Mutating a minibinder against a bacterial nucleotidyltransferase domain

The binder covers a surface of helices, strands and loops, rich in aromatic side chains and dotted with acidic ones, on a bacterial polymerase beta nucleotidyltransferase domain-containing protein. It has 74 residues and makes contact through its first helix, the following loop and its third helix. All structures and binding changes here come from computational prediction, not measurement.

Target: MPEGSSNNGRKKKEKKEVLRPLVHSLREALGENLVALVLFGSRARGERRRASDWDIFVLARSLPDSPMKRYGRLRSLSKEEPEGGVSFLAKTQTEFEEGFPSFYLDLALDGVILYDSDGYMDSKLRRIREIIKETGLKRERIPGGFFWDWKKYPGPDWEIRWKGFEVGG

Starting binder: QEYLDYLFNELRQEVYSFRPRPKGEEAKRELRDLIRRLEALYRRFQRSGSSKAGDVKRVLDFLRRKLRRIRRRQ

Predicted complex (target, then binder):
């Protein structure tokens, strides 16, 4: 173990180094509007190498309401893209807290936090992991991605929210 | 090309907004609509000669498999 630099730790450091110019550009342009940046998808999991985009979740206090303006804004800020290119998913804090799509479950398991204002994102990802444990949801790999299913099916009337998991009508 | 990339980005965001297994019929309707829109977009990427046509195809095939899984659980 004296030669045991973690291969996992080295790969994580390499991903953060590759993305450092992009993170710097986004932080400069967005300033205090930027709440968090999270790498997700196959690159966060260490499964893709060259052909796939870098999937970046952008959380901000405000973003343009128009989807085209939002896309254009983020594209203009991504001048320092790594090889493979970048795909953005963006939400305001309000949008992030309004719902609980299955994407959040993947984010909590796979996400690599690149920037986190005041620990907000770390706290939210921990909360999602608590909810996963509470629900007994399990993730199954299928060709091309993941499918979330129940270890113990709770019946037809269930809901998952930030407050927790509820069963019954 | 830039416009096609924007459209693909928008559809990807809808895929990411998909809720965990709600009612089966609602989920099936939403998936079928997304699949139809991705099929049309895939054809546009193919006609444009874009190297990203394969990426669109992979998302499309993933949604088809997901729909099949939801149908079996009903």
């Amino acid at each position: 173990m004296p030669e045991g630099s973690s291969n996992n730790g080295r790969k994580k450091k390499e991903k953060k180094e590759v993305l450092r110019p992009l993170v710097h550009s986004l932080r400069e342009a967005l300033g205090e509007n930027l709440v968090a940046l999270v790498l997700f998808g196959s690159r966060a999991r260490g499964e893709r190498r060259r052909a796939s985009d870098w999937d970046i979740f952008v959380l901000a206090r405000s973003l343009p309401d128009s989807p085209m303006k939002r896309y254009g804004r983020l594209r203009s800020l991504s001048k320092e893209e790594p090889e493979g290119g970048v795909s953005f998913l963006a939400k305001t804090q309000t949008e992030f807290e309004e719902g609980f799509p299955s994407f959040y479950l993947d984010l909590a398991l796979d996400g690599v936090i690149l920037y986190d204002s005041d620990g907000y994102m770390d706290s939210k990802l921990r909360r999602i992991r608590e909810i996963i444990k509470e629900t007994g949801l399990k993730r199954e790999r299928i060709p091309g991605g993941f499918f979330w299913d129940w270890k113990k099916y709770p019946g037809p009337d269930w809901e998952i929210r930030w407050k927790g998991f509820e069963v019954g009508g | 090309q830039e416009y096609l990339d924007y459209l693909f980005n928008e559809l990807r965001q809808e895929v990411y907004s998909f809720r965990p297994r709600p009612k089966g019929e609602e989920a099936k309707r939403e998936l079928r609509d997304l699949i139809r829109r991705l099929e049309a977009l895939y054809r546009r990427f193919q006609r444009s000669g874009s190297s990203k046509a394969g990426d669109v195809k992979r998302v499309l095939d993933f949604l088809r498999r997901k729909l099949r899984r939801i149908r079996r659980r009903q």

Every mutation is in the binder, and each variant is compared with the working design, the best so far.

1. What do A27R, F62K and K66L do together? A27, in helix 2, has no lasting contact; in helix 3, F62 rests on target I142, G144 and G145, and K66 on target F147. Predicted binding is far weaker. No reliable complex emerges, so the cause cannot be traced, and the starting design stays.

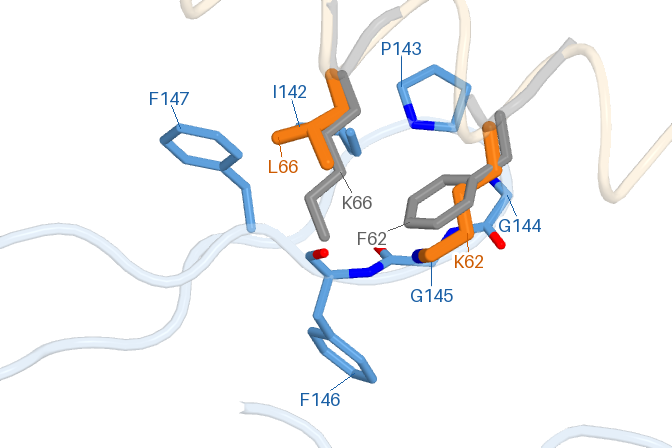
F62K and K66L, laid onto the earlier pose beside target residues I142 to F147, with old side chains gray, new ones orange and the target blue. The close-ups each come from a single predicted structure, whose polar contacts are dashed; the text goes by what most predictions agree on, which may be fewer bonds.

2. How do N9S, F18L and R19S fare? N9, in helix 1, lies against target Y71; in the loop, F18 hydrogen-bonds through its backbone to target S102, and R19 grazes target S102 and E159. Predicted affinity rises, making this the working design. S9 and L18 keep the old contacts, as expected for backbone bonds in L18's case, and S19 brushes target S102 and W158. These small differences do not explain the gain.

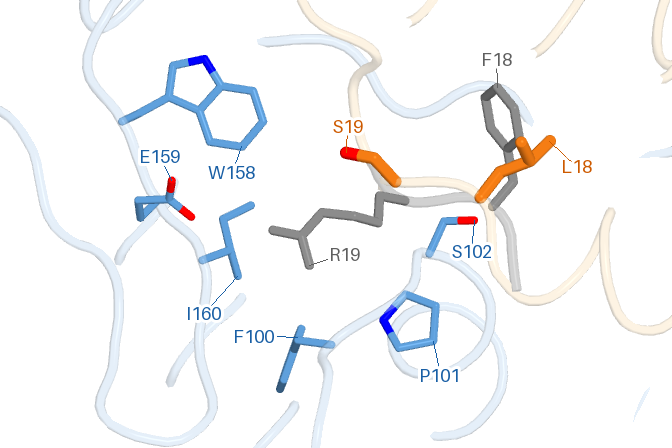
F18L and R19S near target P101, S102, W158 and E159.

3. What follows from Y6F, S17G and R21E? In helix 1, Y6 packs against target P67, M68 and Y71 and hydrogen-bonds to the M68 backbone, while S17 skims target K91 and P101. Loop residue R21 now pairs with target D149 and lies on W150 and W158. Predicted binding hardly changes, and nothing is kept. F6 retains the packing without the hydrogen bond and E21 has no stable partner, suggesting that the lost contacts are dispensable here.

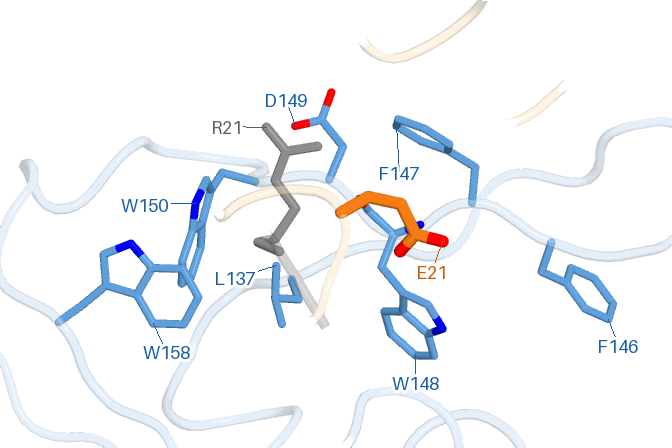
R21E beside target D149, W150 and W158.

4. What about R12E, R21L and K66E? R12, in helix 1, hydrogen-bonds to target S87, R21 pairs with target D149, and K66 rests on target F147. The result is a large predicted loss, and the variant is dropped. There is no credible pose to inspect, but trading three positive charges for two negative ones may suit a surface bearing acidic residues poorly.

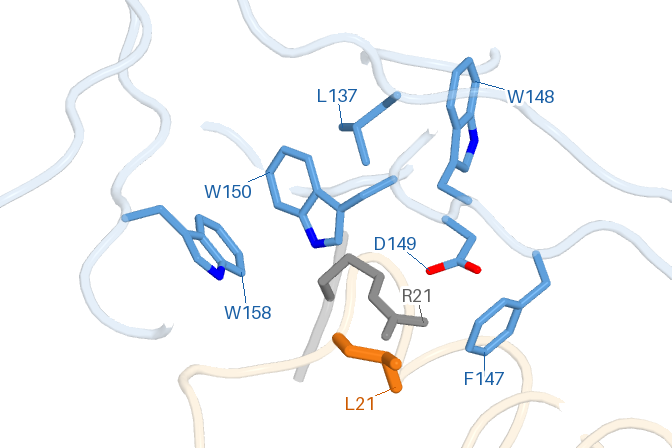
R21L near target F147, D149, W150 and W158.

5. How does Y16R behave with Y6F and R21N? Y16, in helix 1, sits against target F40, L89 and F103; Y6 and R21 hold their patches around target M68 and D149. Predicted affinity is about level, so the working design stands. R16 keeps the packing, adding a salt bridge to target D55 and a backbone bond to F103, while N21 hydrogen-bonds to target D149. These additions may offset lost contacts, including those of binder K23 with target W158.

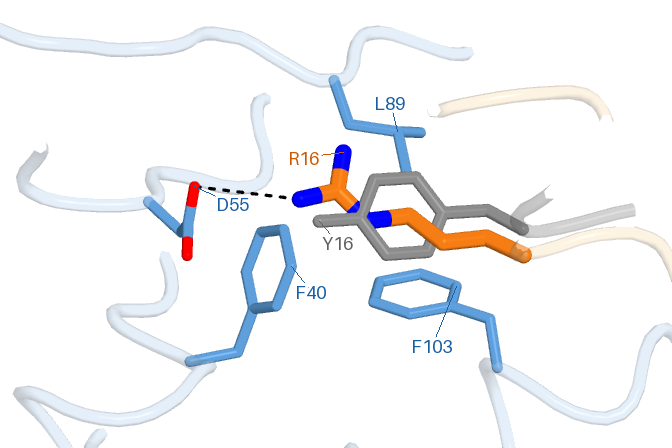
Y16R among target F40, D55, L89 and F103.

6. What happens with Y16F and R58N? Y16 touches target F40, L89 and F103, whereas R58, in helix 3, has no regular partner. The pair is predicted to impair binding severely and is discarded. F16 packs as before and N58 remains unengaged, though binder R21 and K23 lose contacts with target W158. Nothing at the mutated sites explains so large a drop.

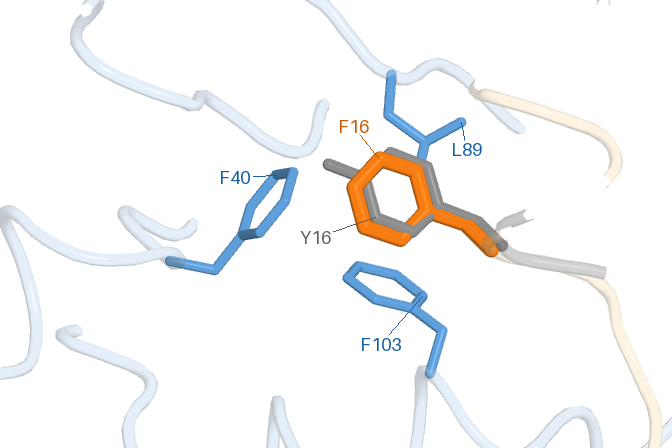
Y16F with target F40, L89 and F103.

7. And S9D with R58F? S9 lies against target Y71, and R58 has no consistent contact. Predicted affinity falls sharply, so neither is adopted. No dependable pose results. A charge against the Y71 ring could be costly, but R58 has also been replaced, as in the previous variant.

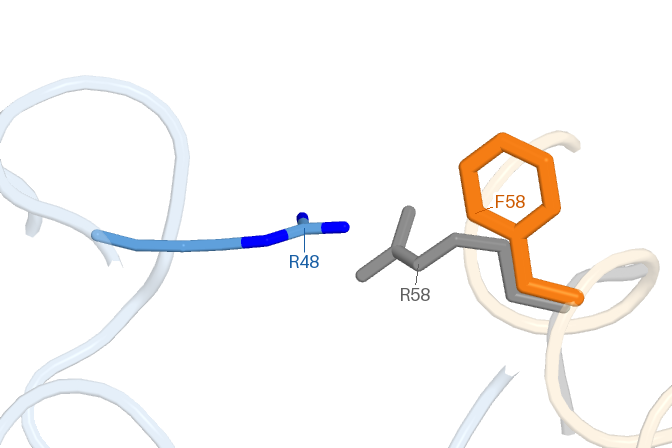
R58F, laid onto the earlier pose, near target R48.

8. Do D5N and E10S make a difference? In helix 1, D5 only brushes target Y71, and E10 target P67. Predicted binding is essentially unchanged, and the working design remains. N5 still grazes Y71, S10 has no lasting contact, and binder E2 gains a hydrogen bond to Y71. Both positions seem peripheral.

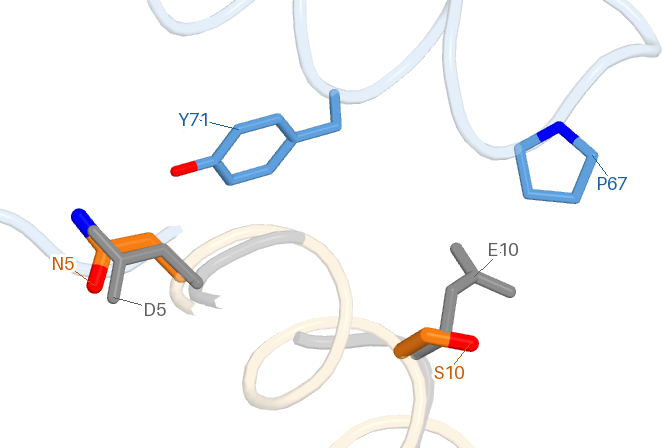
D5N and E10S beside target P67 and Y71.

9. What comes of S19L, P20M and R58K? In the loop, S19 skims target S102 and W158, and P20 nestles against target P101, S102, L105 and I160; R58 has no fixed partner. This set is expected to reduce affinity greatly and is left behind. The complex cannot be modelled with confidence. Proline's rigid ring may help shape the loop, although its loss is not isolated.

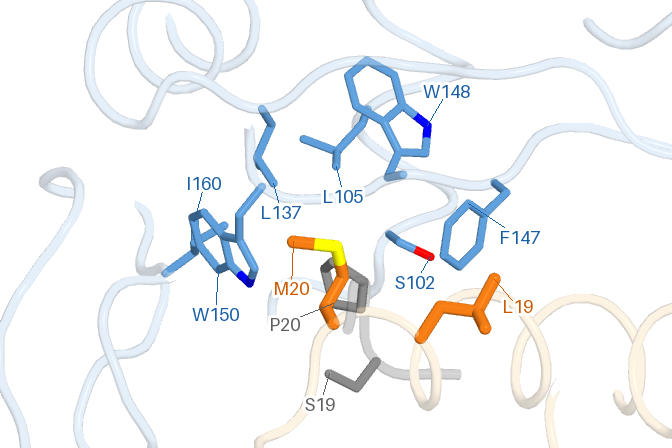
P20M and S19L near target S102, L105, W150 and I160.

10. How do Q13N and R69I compare? Q13, in helix 1, touches target L89; R69, in helix 3, forms a salt bridge with target E140 and rests on F147. There is a predicted gain, and both mutations join the working design. N13 still meets L89, while I69 gives up the bridge and packs against target I142 and F147. A branched hydrocarbon plausibly suits that nonpolar pair, though N13 may share the credit.

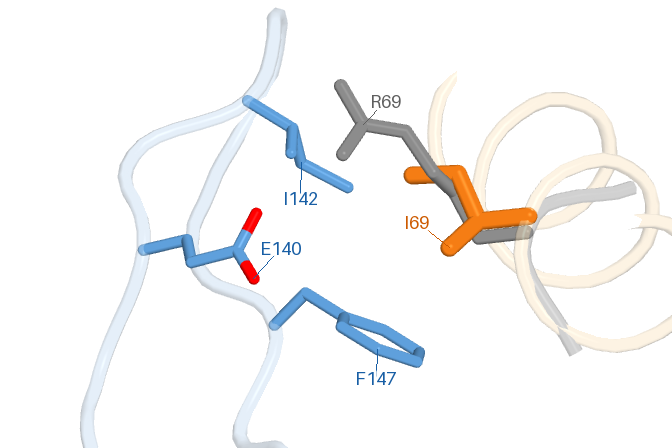
R69I with target E140, I142 and F147.

11. What is the effect of E10Y with F62K? E10 grazes target P67, and F62 now covers target I142, G144, G145 and F146. Predicted binding is much weaker, so the variant is set aside. Y10 adds no real contact, K62 merely brushes F146, and binder Y3 and Y6 lose contacts with target M68. Loosening two separate patches at once may be the cost.

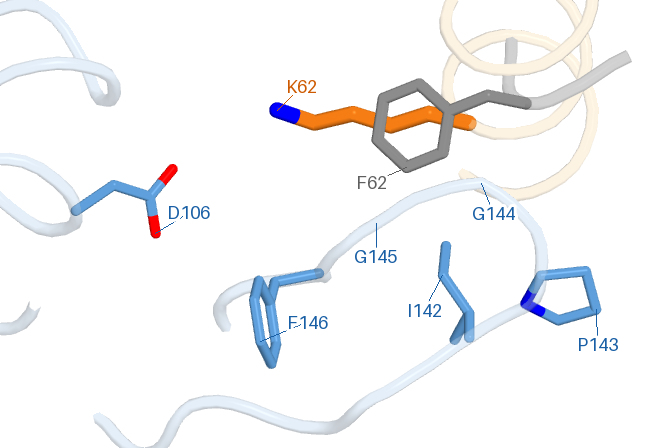
F62K beside target D106 and I142 to F146.

12. Where do E2D, S19F and K66A lead? E2, in helix 1, skims target Y71, S19 skims target S102 and W158, and K66 lies on target F147. Predicted affinity falls, and the working design holds. D2 and F19 make only glancing contacts, and A66 still reaches F147. The loss may be indirect: binder Y6 loses its hydrogen bond, binder R21 leaves F147, and the binder's D55 nears the like-charged target D53.

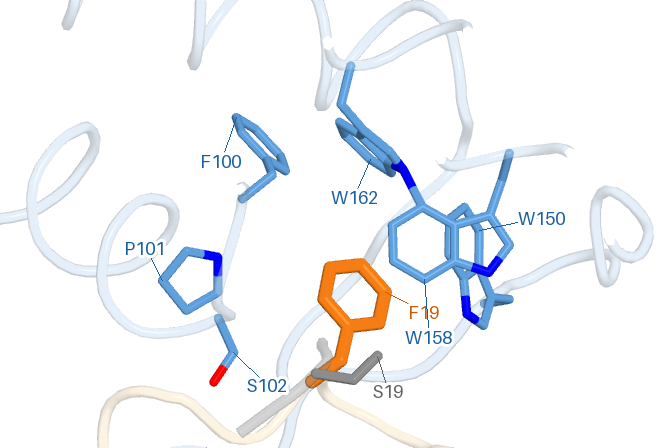
S19F near target P101, S102 and W158.

13. What if R21T accompanies F62K? R21 bridges to target D149 and packs against F147, W150 and W158, while F62 covers the target loop around G144. A large loss is predicted, and neither is retained. The binder shifts: T21 meets target W150, W158 and I160, and K62 pairs with target E140 and touches I142 and F147. These contacts apparently fail to compensate as helix 1 loses several with target P67 and M68.

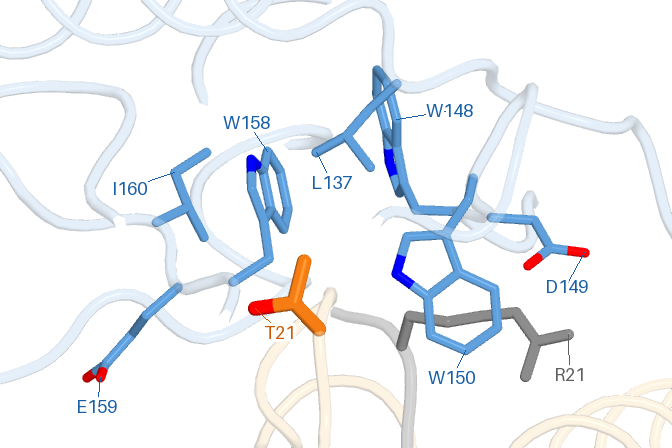
R21T near target D149, W150, W158 and I160.

14. How do Y6Q, R21Y and K66R turn out? Y6 lies on target P67, M68 and Y71, R21 on target F147, D149 and the nearby tryptophans, and K66 on target F147. Predicted affinity drops steeply, and the variant goes no further. Y21 and R66 keep most of the old packing, but Q6 only grazes M68 and Y71, and binder L18, I69 and I70 each lose a contact. Removing the ring at position 6 is a plausible cause.

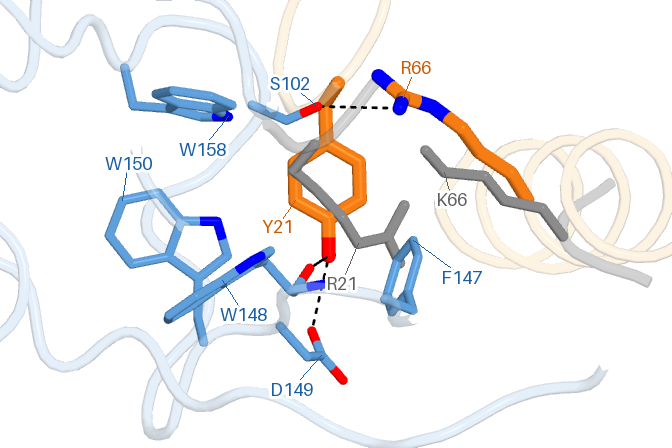
R21Y and K66R around target F147, D149, W150 and W158.

15. What does F62K do alongside Y6F? Y6 packs and hydrogen-bonds at target M68, and F62 covers target I142 and G144 to F146. Predicted binding stays about the same, as does the working design. F6 preserves the packing, while K62 just brushes G144 and G145. Lysine here is thus tolerable in some combinations, and the earlier losses cannot be assigned to it alone.

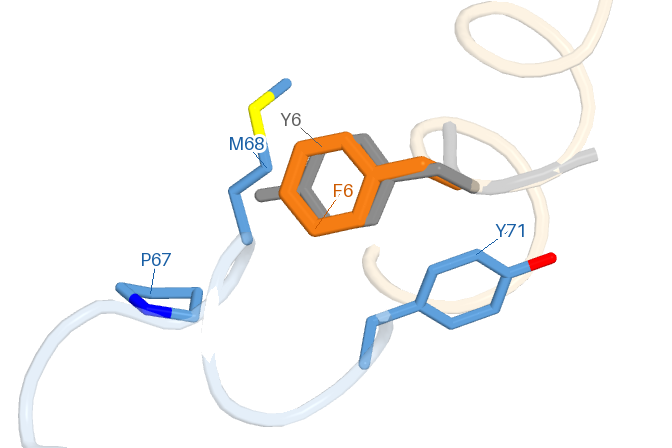
Y6F against target P67, M68 and Y71.

16. What do S9A and R21D bring? S9 touches target Y71, and R21 pairs with target D149 amid F147, W150 and W158. No appreciable change in affinity is predicted, and neither is carried forward. A9 still meets Y71, while D21 hydrogen-bonds to W150 and W158, perhaps making up for the salt bridge.

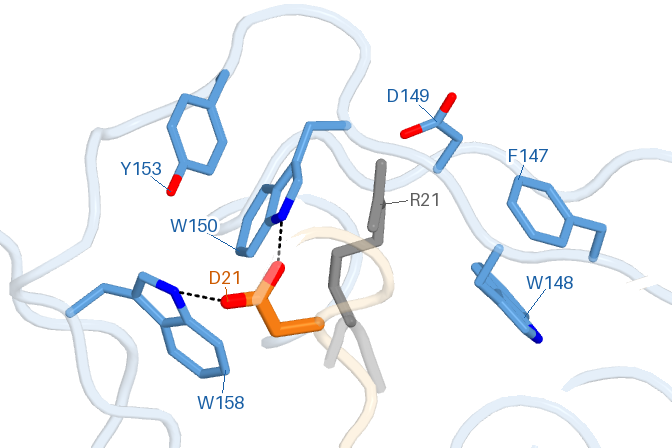
R21D near target D149, W150 and W158.

The best design overall is variant 10, carrying N9S, Q13N, F18L, R19S and R69I. Its interface is modelled confidently, and its predicted binding is far stronger than that of the starting design.

Final binder: QEYLDYLFSELRNEVYSLSPRPKGEEAKRELRDLIRRLEALYRRFQRSGSSKAGDVKRVLDFLRRKLRIIRRRQ

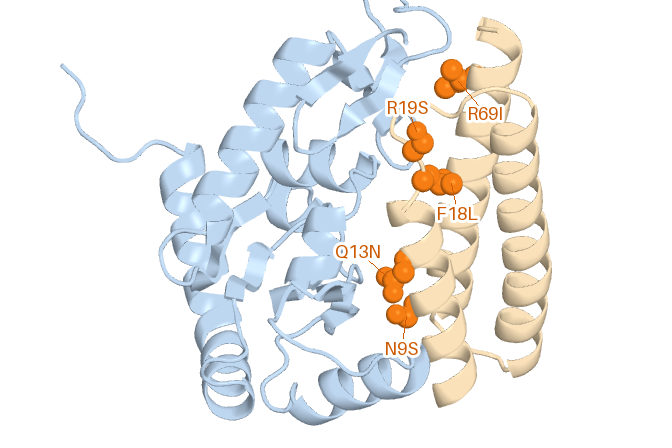
The whole final complex, with the target pale blue, the binder pale orange and side chains that differ from the start as orange spheres.

In binder helix 1, the predictions favor an aromatic ring at position 6 against target P67, M68 and Y71, with the hydroxyl optional, and a small neutral residue at 9. R12 supplies a positive charge for target D55, N13 meets target L89, and position 16 accepts tyrosine or arginine against target F40, L89 and F103.

In the binder loop, they favor keeping the backbone bonds from position 18 to target S102, a small residue at 19 and proline at 20. Position 21 tolerates arginine, asparagine and even acidic side chains, whereas leucine, threonine and tyrosine appear only in variants with large predicted losses.

In binder helix 3, the favored arrangement is nonpolar packing on target I142 to F147 by F62, I69, I70 and the stem of K66, with R73 pairing with target E140 and D149. Replacing K66 or R58 always accompanies a predicted loss, even though R58 makes no evident favorable contact. Those changes are best avoided, as are a negative charge at 12 and weakening several patches at once. Because every variant combines mutations, these preferences remain inferences.